Designing a nanobody against a PilZ domain-containing protein

The target is a PilZ domain-containing protein from an Acidobacteriota bacterium: MTAPAPKRSSRSRRRFPRYQLDIRIVVHVFRAGVNSTVWGRSTVIGQEGIGGTLTGDLEVGEVVGLEFTLPLSRQPTKLRAIVRYKNGFQYGLEFLAMDAMQREAIRRACGILPLSS

The starting nanobody, numbered sequentially along its chain, is: QVQLQESGGGLVQPGGSLRLSCAASGRTFSTYEMGWFRQAPGKGREFVASIIKNGRHTDYTDSVKGRFTISRDNAKNTMYLQMNNLKPEDTATYYCARIKPGVFTLPASSVDHWGQGTQVTVSS

Computed backbone of the complex, before any changes:
């Protein structure tokens, strides 16, 4: 059984399509040399961000290290992201300062994923 | 080749303020995330602040949040660090840095080009 499609918020400002993606995500919170880890699963991905459910508590505006393995990739994608919204355990994260290979990996994955409603 | 040149360091009393500038040569400044790192005696270079290419997001190490403000003027190829309420613990050589795209965290190894450094000394 597939997970339900993520609900669009009336507050969404995204201009790019979102795609359904259910993968493990790891969020690394780095403060003054101390790492902590927040775990979760994605529900949606687009060219500029990823949404999902996390088991920890992050703040809107917080910059984190985000790690996940995309379809069609053999290696984890590791990049910085910023928390853009939080609703209970549901989070939206925007990718920061990607290189060309990271952008391409996301584009390729999105090309084989079902469009989110 | 890019060159980065810091200015604005000096000696200041605790509680004082300084404004650092970083002038960049070449045409790559506006396309890169930029940052400030600092090195206290006997320690490695540590992240202080960063600013993405369009200036819309900044990041700071915890010890300077609320006191330091990073900014950039892409038309002038210049980055700034406004340092307020300076403490003796802020004493260090401050380095302008160009940050590699696609990095996961901001250790010194995330930097692909460094400035020469400017000394900030906070002393009674």
């Amino acid at each position: 059984m597939t997970a339900p499609a993520p609900k669009r918020s009336s507050r969404s400002r995204r201009r790019f399509p979102r795609y359904q993606l259910d993968i493990r995500i790891v969020v690394h919170v780095f403060r003054a040399g101390v790492n902590s880890t927040v775990w979760g699963r994605s529900t949606v991905i687009g060219q500029e961000g990823i949404g999902g459910t996390l088991t920890g508590d992050l703040e809107v505006g917080e910059v984190v290290g985000l790690e996940f393995t995309l379809p069609l990739s053999r290696q984890p994608t590791k990049l910085r992201a910023i928390v853009r919204y939080k609703n209970g355990f549901q989070y939206g994260l925007e990718f920061l300062a990607m290189d060309a290979m990271q952008r391409e990996a996301i584009r390729r994955a999105c090309g084989i994923l079902p469009l989110s409603s | 080749q890019v060159q980065l040149q810091e200015s604005g360091g000096g000696l200041v009393q605790p509680g004082g303020s300084l404004r650092l500038s970083c002038a960049a040569s070449g045409r790559t400044f506006s396309t890169y995330e930029m940052g400030w790192f600092r090195q206290a005696p006997g320690k490695g270079r540590e992240f202080v602040a960063s600013i993405i290419k369009n200036g819309r997001h900044t990041d700071y190490t915890d010890s300077v949040k609320g006191r330091f403000t990073i900014s950039r003027d892409n038309a002038k190829n210049t980055m700034y660090l406004q340092m307020n309420n300076l403490k003796p613990e802020d004493t260090a050589t401050y380095y302008c840095a160009r940050i590699k795209p696609g990095v996961f965290t901001l250790p010194a190894s995330s930097v692909d080009h460094w400035g020469q450094g400017t000394q900030v000394t906070v002393s009674s």

All structures and binding effects here are computed predictions, not measurements.

The first step replaces the binder's histidine 57 with tyrosine and threonine 105 with arginine. His57, in CDR2, rests against the target's Val63 and Ile82, while Thr105, in CDR3, has no lasting contact. Modeling suggests that the binder gains affinity, and both replacements are kept. Tyr57 lies against target Ile82, Arg84, Glu94 and Leu96, hydrogen bonding to the charged pair, and Arg105 reaches target Phe30. Binder Asp59 and Asp62 also settle against target Val63 and Ala32, respectively. The longer side chains probably help by covering more surface.

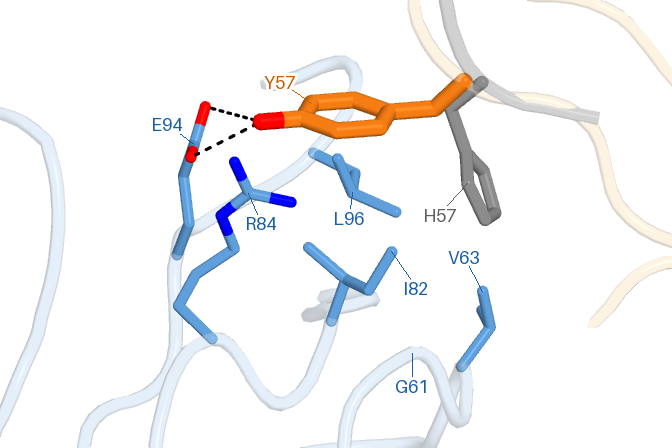
Histidine 57 to tyrosine near target Ile82, Arg84, Glu94 and Leu96, with the old side chain gray, the new one orange and target residues blue. Here and below, any dashes link polar atoms that lie close in one sampled model; a bond that most other predictions lack is treated as absent in the text.

Next come tyrosine 57 to methionine and leucine 106 to histidine. Tyr57 holds the contacts just described, and CDR3's Leu106 leans on target Arg80. The predicted outcome is a large loss of affinity. No reliable complex emerges, so the cause is uncertain, though methionine cannot reproduce tyrosine's hydrogen bonds and histidine is more polar than leucine.

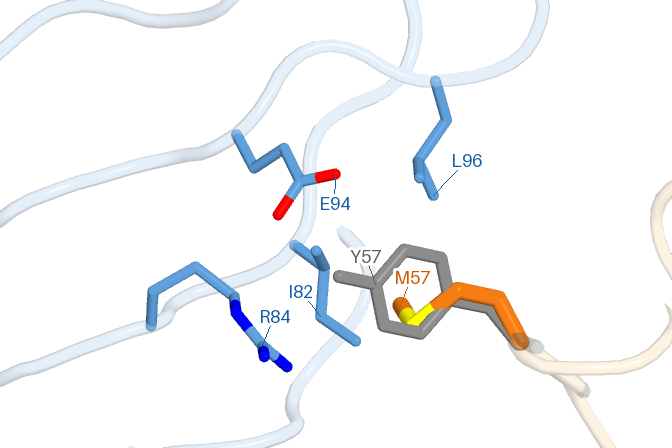
Tyrosine 57 to methionine, overlaid on the earlier pose, near target Ile82, Arg84, Glu94 and Leu96.

The third step changes tyrosine 57 to phenylalanine and glycine 102 to leucine. Tyr57 hydrogen bonds to target Arg84 and Glu94, and the backbone of CDR3's Gly102 to target Ala97 and Gln102. The variant's predicted affinity sinks far below that of the best design so far. Its placement is unresolved. The missing hydroxyl could matter, as could crowding where glycine had no side chain.

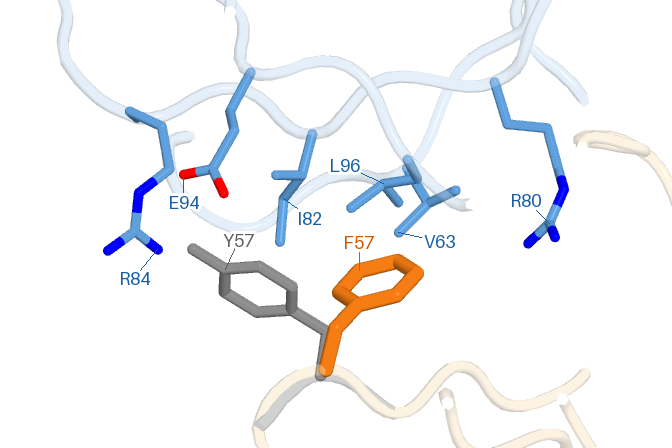
Tyrosine 57 to phenylalanine, overlaid on the earlier pose, near target Ile82, Arg84, Glu94 and Leu96.

Now we try tyrosine 57 to lysine and aspartate 59 to glutamate. These CDR2 residues touch the target's Ile82 and Leu96 patch and its Val63, respectively. Modeled binding is sharply down, with no dependable docking. Lysine's charge may sit badly between hydrophobic residues and target Arg84.

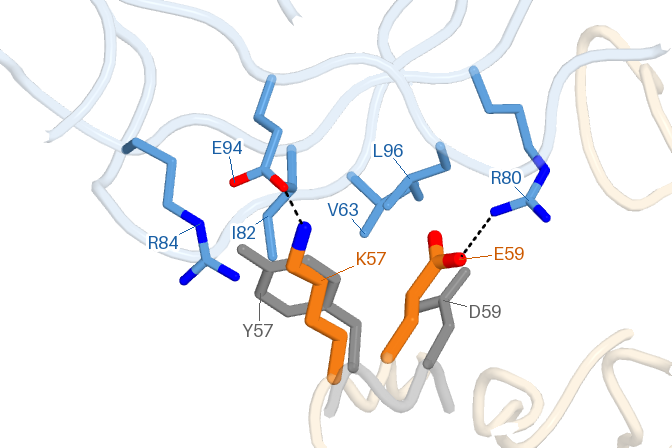
Tyrosine 57 to lysine and aspartate 59 to glutamate near target Val63, Ile82, Arg84 and Leu96.

The fifth step takes phenylalanine 104 to leucine and arginine 105 to lysine. Phe104, in CDR3, nestles among target His28, Gly65, Leu66, Lys78 and Leu79, and Arg105 touches Phe30. With these replacements, predicted binding weakens greatly, and the model cannot place the binder with confidence. Both replacements give up a flat group, which may be needed against these target strands.

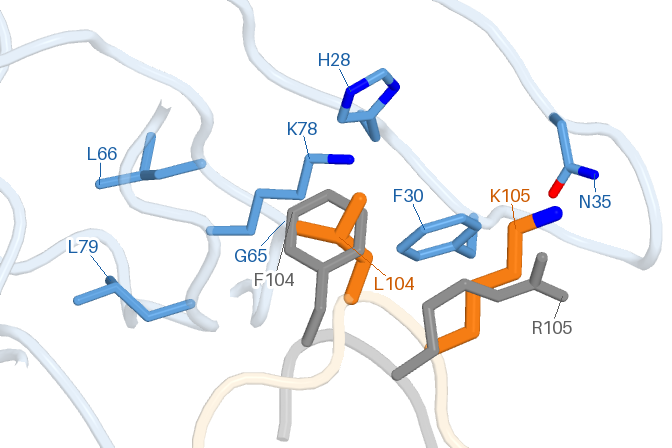
Phenylalanine 104 to leucine and arginine 105 to lysine near target His28, Phe30, Gly65 and Lys78.

We next change glycine 102 to lysine and arginine 105 to tryptophan. Gly102 bonds through its backbone to target Ala97 and Gln102, while Arg105 lies on Phe30. Modeling suggests that the binder loses much of its affinity. No trustworthy structure results, but added bulk at either position could displace CDR3.

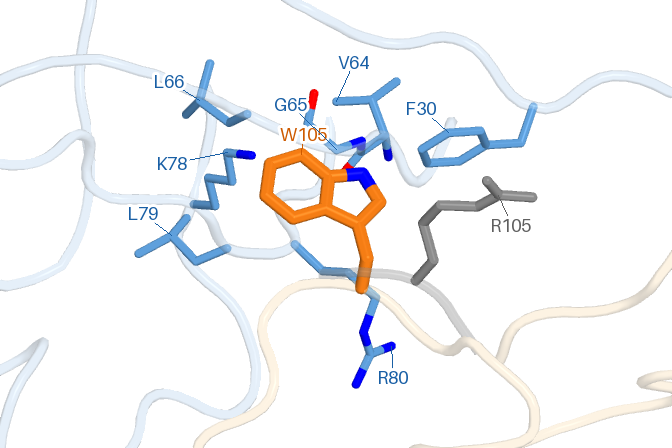
Arginine 105 to tryptophan, overlaid on the earlier pose, near target Phe30, Gly65 and Lys78.

The seventh step pairs tyrosine 57 to isoleucine with proline 107 to threonine. Tyr57 spans target Ile82, Arg84, Glu94 and Leu96, whereas Pro107 makes no persistent contact. The predicted outcome is a large gain of affinity, and this becomes the best design so far. Ile57 touches just Ile82 and Leu96, so tyrosine's hydrogen bonds are dispensable here. Thr107 stays off the target, yet binder Val103 gains a backbone hydrogen bond to target Arg80, and Phe104 reaches Phe30. Isoleucine may fit the hydrophobic patch better, or removing proline may let CDR3 settle. We cannot separate the two.

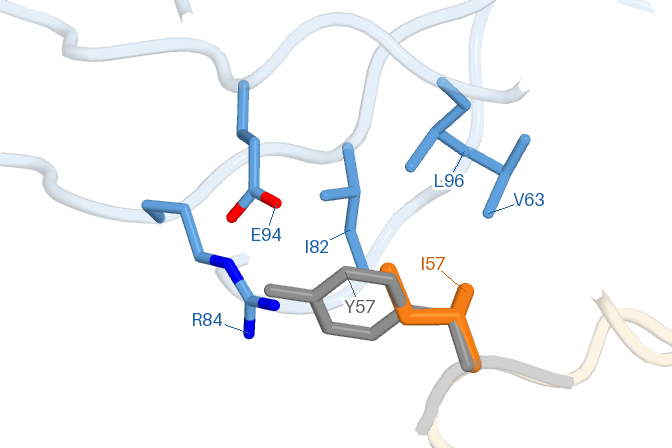
Tyrosine 57 to isoleucine near target Val63, Ile82 and Leu96.

From this design, we take isoleucine 57 to serine and glycine 102 to phenylalanine. Ile57 covers target Ile82 and Leu96, and Gly102 bonds to Ala97 and Gln102. The variant's predicted affinity falls far below that of the best design so far, and its pose is uncertain. Serine offers little hydrophobic surface, and a ring at 102 may obstruct the backbone's close approach.

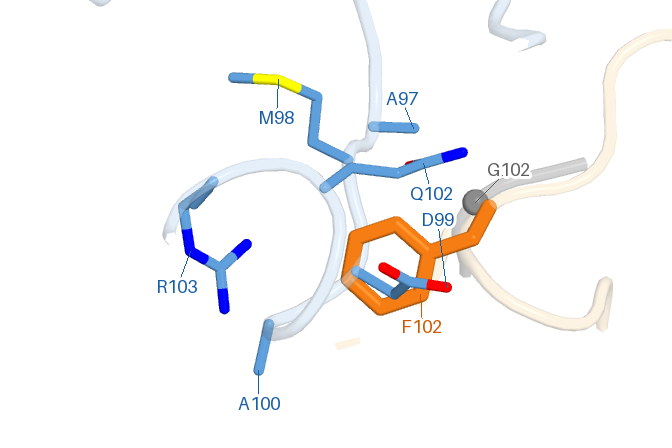
Glycine 102 to phenylalanine, overlaid on the earlier pose, near target Ala97, Asp99 and Gln102.

The ninth step changes phenylalanine 104 to valine and arginine 105 to phenylalanine. Phe104 fills the site between target His28 and Leu79, and both residues touch Phe30. Computed binding is far down. Val104 keeps target His28, Gly65 and Lys78 but misses Phe30, Leu66 and Leu79, while Phe105 turns toward His28 and Asn35. The backbone bonds from binder Gly102 to target Gln102 and from Val103 to Arg80 disappear. An underfilled site may loosen the whole loop.

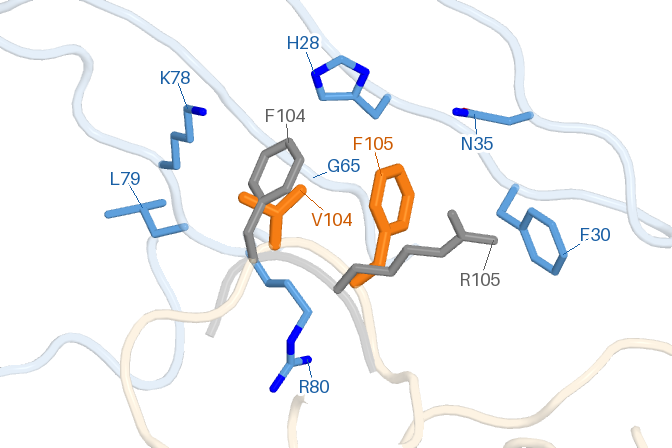
Phenylalanine 104 to valine and arginine 105 to phenylalanine near target His28, Phe30, Asn35 and Lys78.

Now consider aspartate 59 to valine and valine 103 to glutamine. Asp59 rests on target Val63, and Val103 bonds to Arg80 through its backbone. With these replacements, predicted binding holds steady, and neither is kept. Val59 still touches Val63, while Gln103 retains the Arg80 bond and adds backbone-to-backbone pairing with it. A contact made through the main chain plausibly tolerates a different side chain.

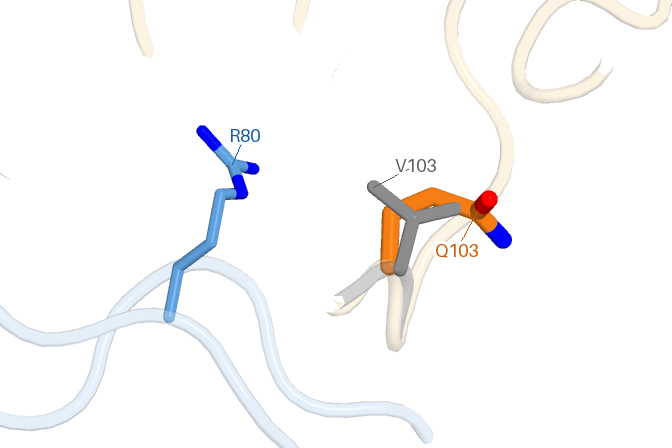
Valine 103 to glutamine beside target Arg80.

The eleventh step takes glycine 102 to serine and phenylalanine 104 to glutamate. Gly102 meets target Ala97 and Gln102, and Phe104 occupies its site over Gly65. Modeling suggests a large loss of affinity and yields no convincing complex. Burying a carboxylate in place of a ring is probably costly, and even serine may crowd position 102.

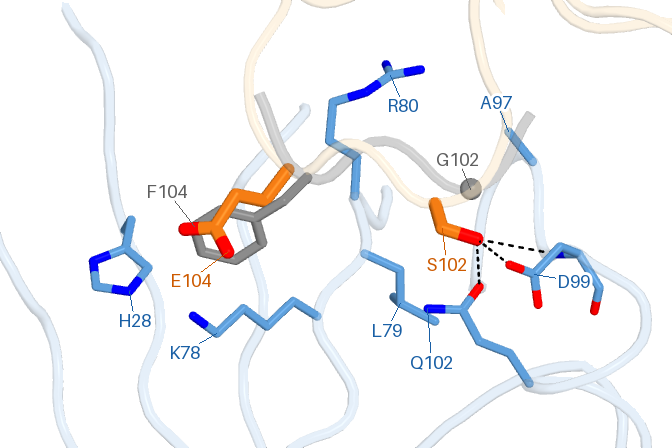
Glycine 102 to serine and phenylalanine 104 to glutamate near target His28, Lys78, Ala97 and Gln102.

Next are aspartate 59 to glutamate and leucine 106 to phenylalanine, at residues touching target Val63 and Arg80, respectively. The predicted outcome is essentially no change in affinity, so the best design so far stands. Glu59 keeps Val63 and forms a salt bridge with Arg80, Phe106 stays on Arg80, and binder Phe104 loses target Phe30. These small shifts may cancel. Glutamate's acceptability here also points toward Lys57 as the trouble in the fourth step.

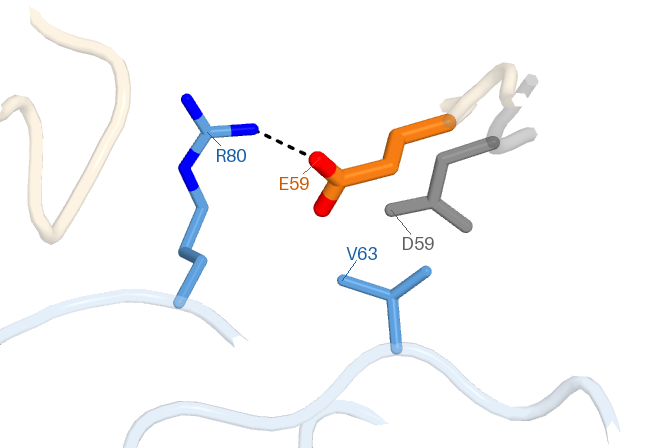
Aspartate 59 to glutamate near target Val63 and Arg80.

The thirteenth step changes aspartate 59 to leucine and phenylalanine 104 to tyrosine. Asp59 touches target Val63, and Phe104 sits among His28, Phe30, Gly65, Leu66, Lys78 and Leu79. The variant's predicted affinity drops far below that of the best design so far. Leu59 keeps Val63, and Tyr104 keeps the ring's neighbors except Phe30 while hydrogen bonding to His28. The contacts do not explain so large a loss, though the hydroxyl may be awkward to accommodate.

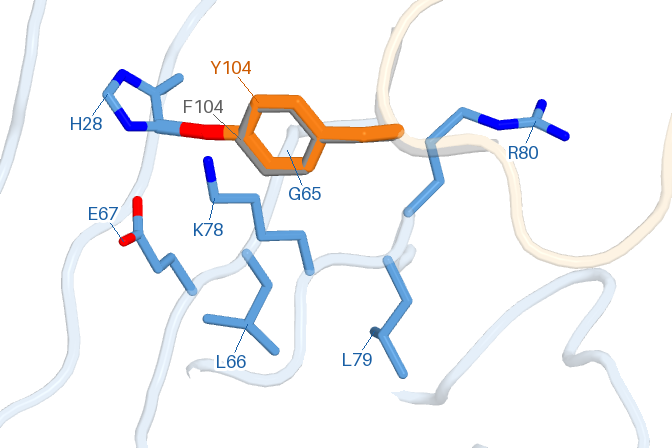
Phenylalanine 104 to tyrosine near target His28, Gly65, Leu66 and Lys78.

We then try threonine 58 to serine and phenylalanine 104 to arginine. Thr58, in CDR2, only grazes target Val63, while Phe104 is closely surrounded in its site. Modeled binding is down. Ser58 has no stable contact, and binder Val103 now bonds to the backbone of target Arg80 instead. Arg104 hydrogen bonds to target His28 and forms a salt bridge with Glu67, but lies against the similarly charged Lys78. The polar gains probably fail to repay the repulsion and lost ring packing.

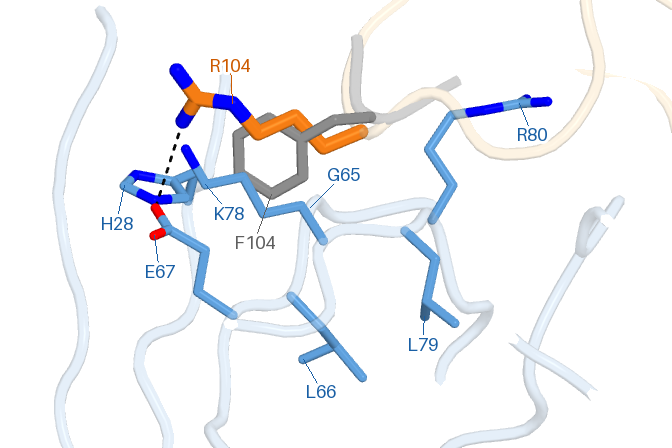
Phenylalanine 104 to arginine near target His28, Glu67 and Lys78.

The fifteenth step takes serine 50 to aspartate and aspartate 59 to serine. Ser50, in CDR2, just brushes target Arg80, and Asp59 touches Val63. With these replacements, predicted binding weakens. Asp50 forms a salt bridge with Arg80, and Ser59 stays on Val63. Binder Glu33 already pairs with that arginine, so another acid may not repay the cost of shedding its water.

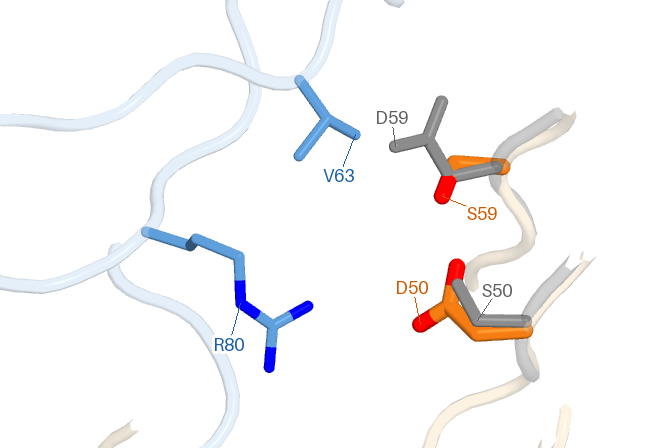
Serine 50 to aspartate and aspartate 59 to serine near target Val63 and Arg80.

Now we combine glycine 102 to serine with phenylalanine 104 to tyrosine. Gly102 bonds to target Ala97 and Gln102, and Phe104 lies between His28 and Leu79. Modeling suggests that the binder loses affinity heavily, and its position cannot be assigned reliably. Each replacement has appeared in another poorly scoring pair, so both may contribute.

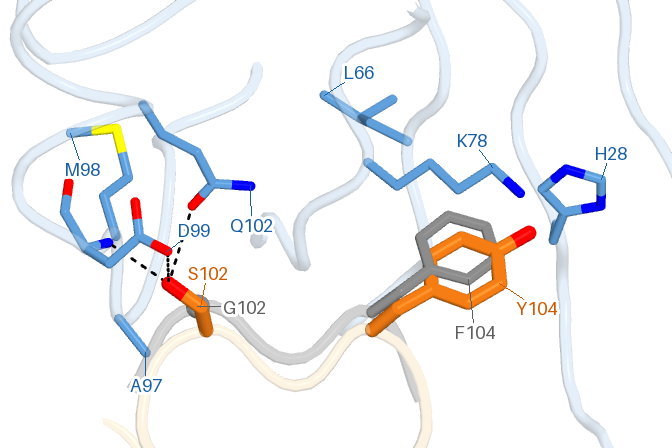
Glycine 102 to serine and phenylalanine 104 to tyrosine near target His28, Lys78, Ala97 and Gln102.

The best design overall comes from the seventh step and carries Ile57, Arg105 and Thr107. Its interface is confidently modeled, and it is predicted to bind far better than the starting nanobody.

Its sequence is: QVQLQESGGGLVQPGGSLRLSCAASGRTFSTYEMGWFRQAPGKGREFVASIIKNGRITDYTDSVKGRFTISRDNAKNTMYLQMNNLKPEDTATYYCARIKPGVFRLTASSVDHWGQGTQVTVSS

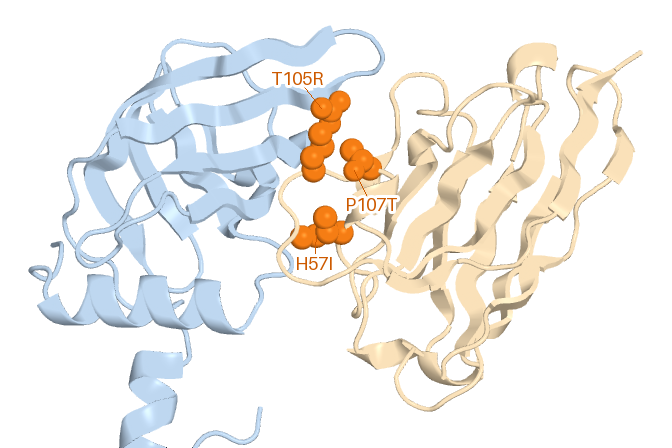
The final complex, with the target pale blue, the binder pale orange and side chains that differ from the start as orange spheres.

The predictions favor a binder whose CDR3 keeps Phe104 over target Gly65 and Gly102 against target Ala97 and Gln102. Every variant altering either fares worse, although always alongside a second replacement. They also favor isoleucine at 57 against target Ile82 and Leu96, together with Thr107, and arginine at 105 against target Phe30. Target Arg80 is held by binder Glu33, the Val103 backbone and a hydrophobic residue at 106. At the edges, binder Pro101 touches target Asp99, and Arg56 pairs with target Glu94 despite nearby Arg84.

Positions 59 and 103 appear more forgiving, accepting valine or glutamate at 59 and glutamine at 103. The predictions argue against any side chain at 102, against smaller, charged or hydroxyl-bearing residues at 104, and against assuming that an extra salt bridge or hydrogen bond will improve a design.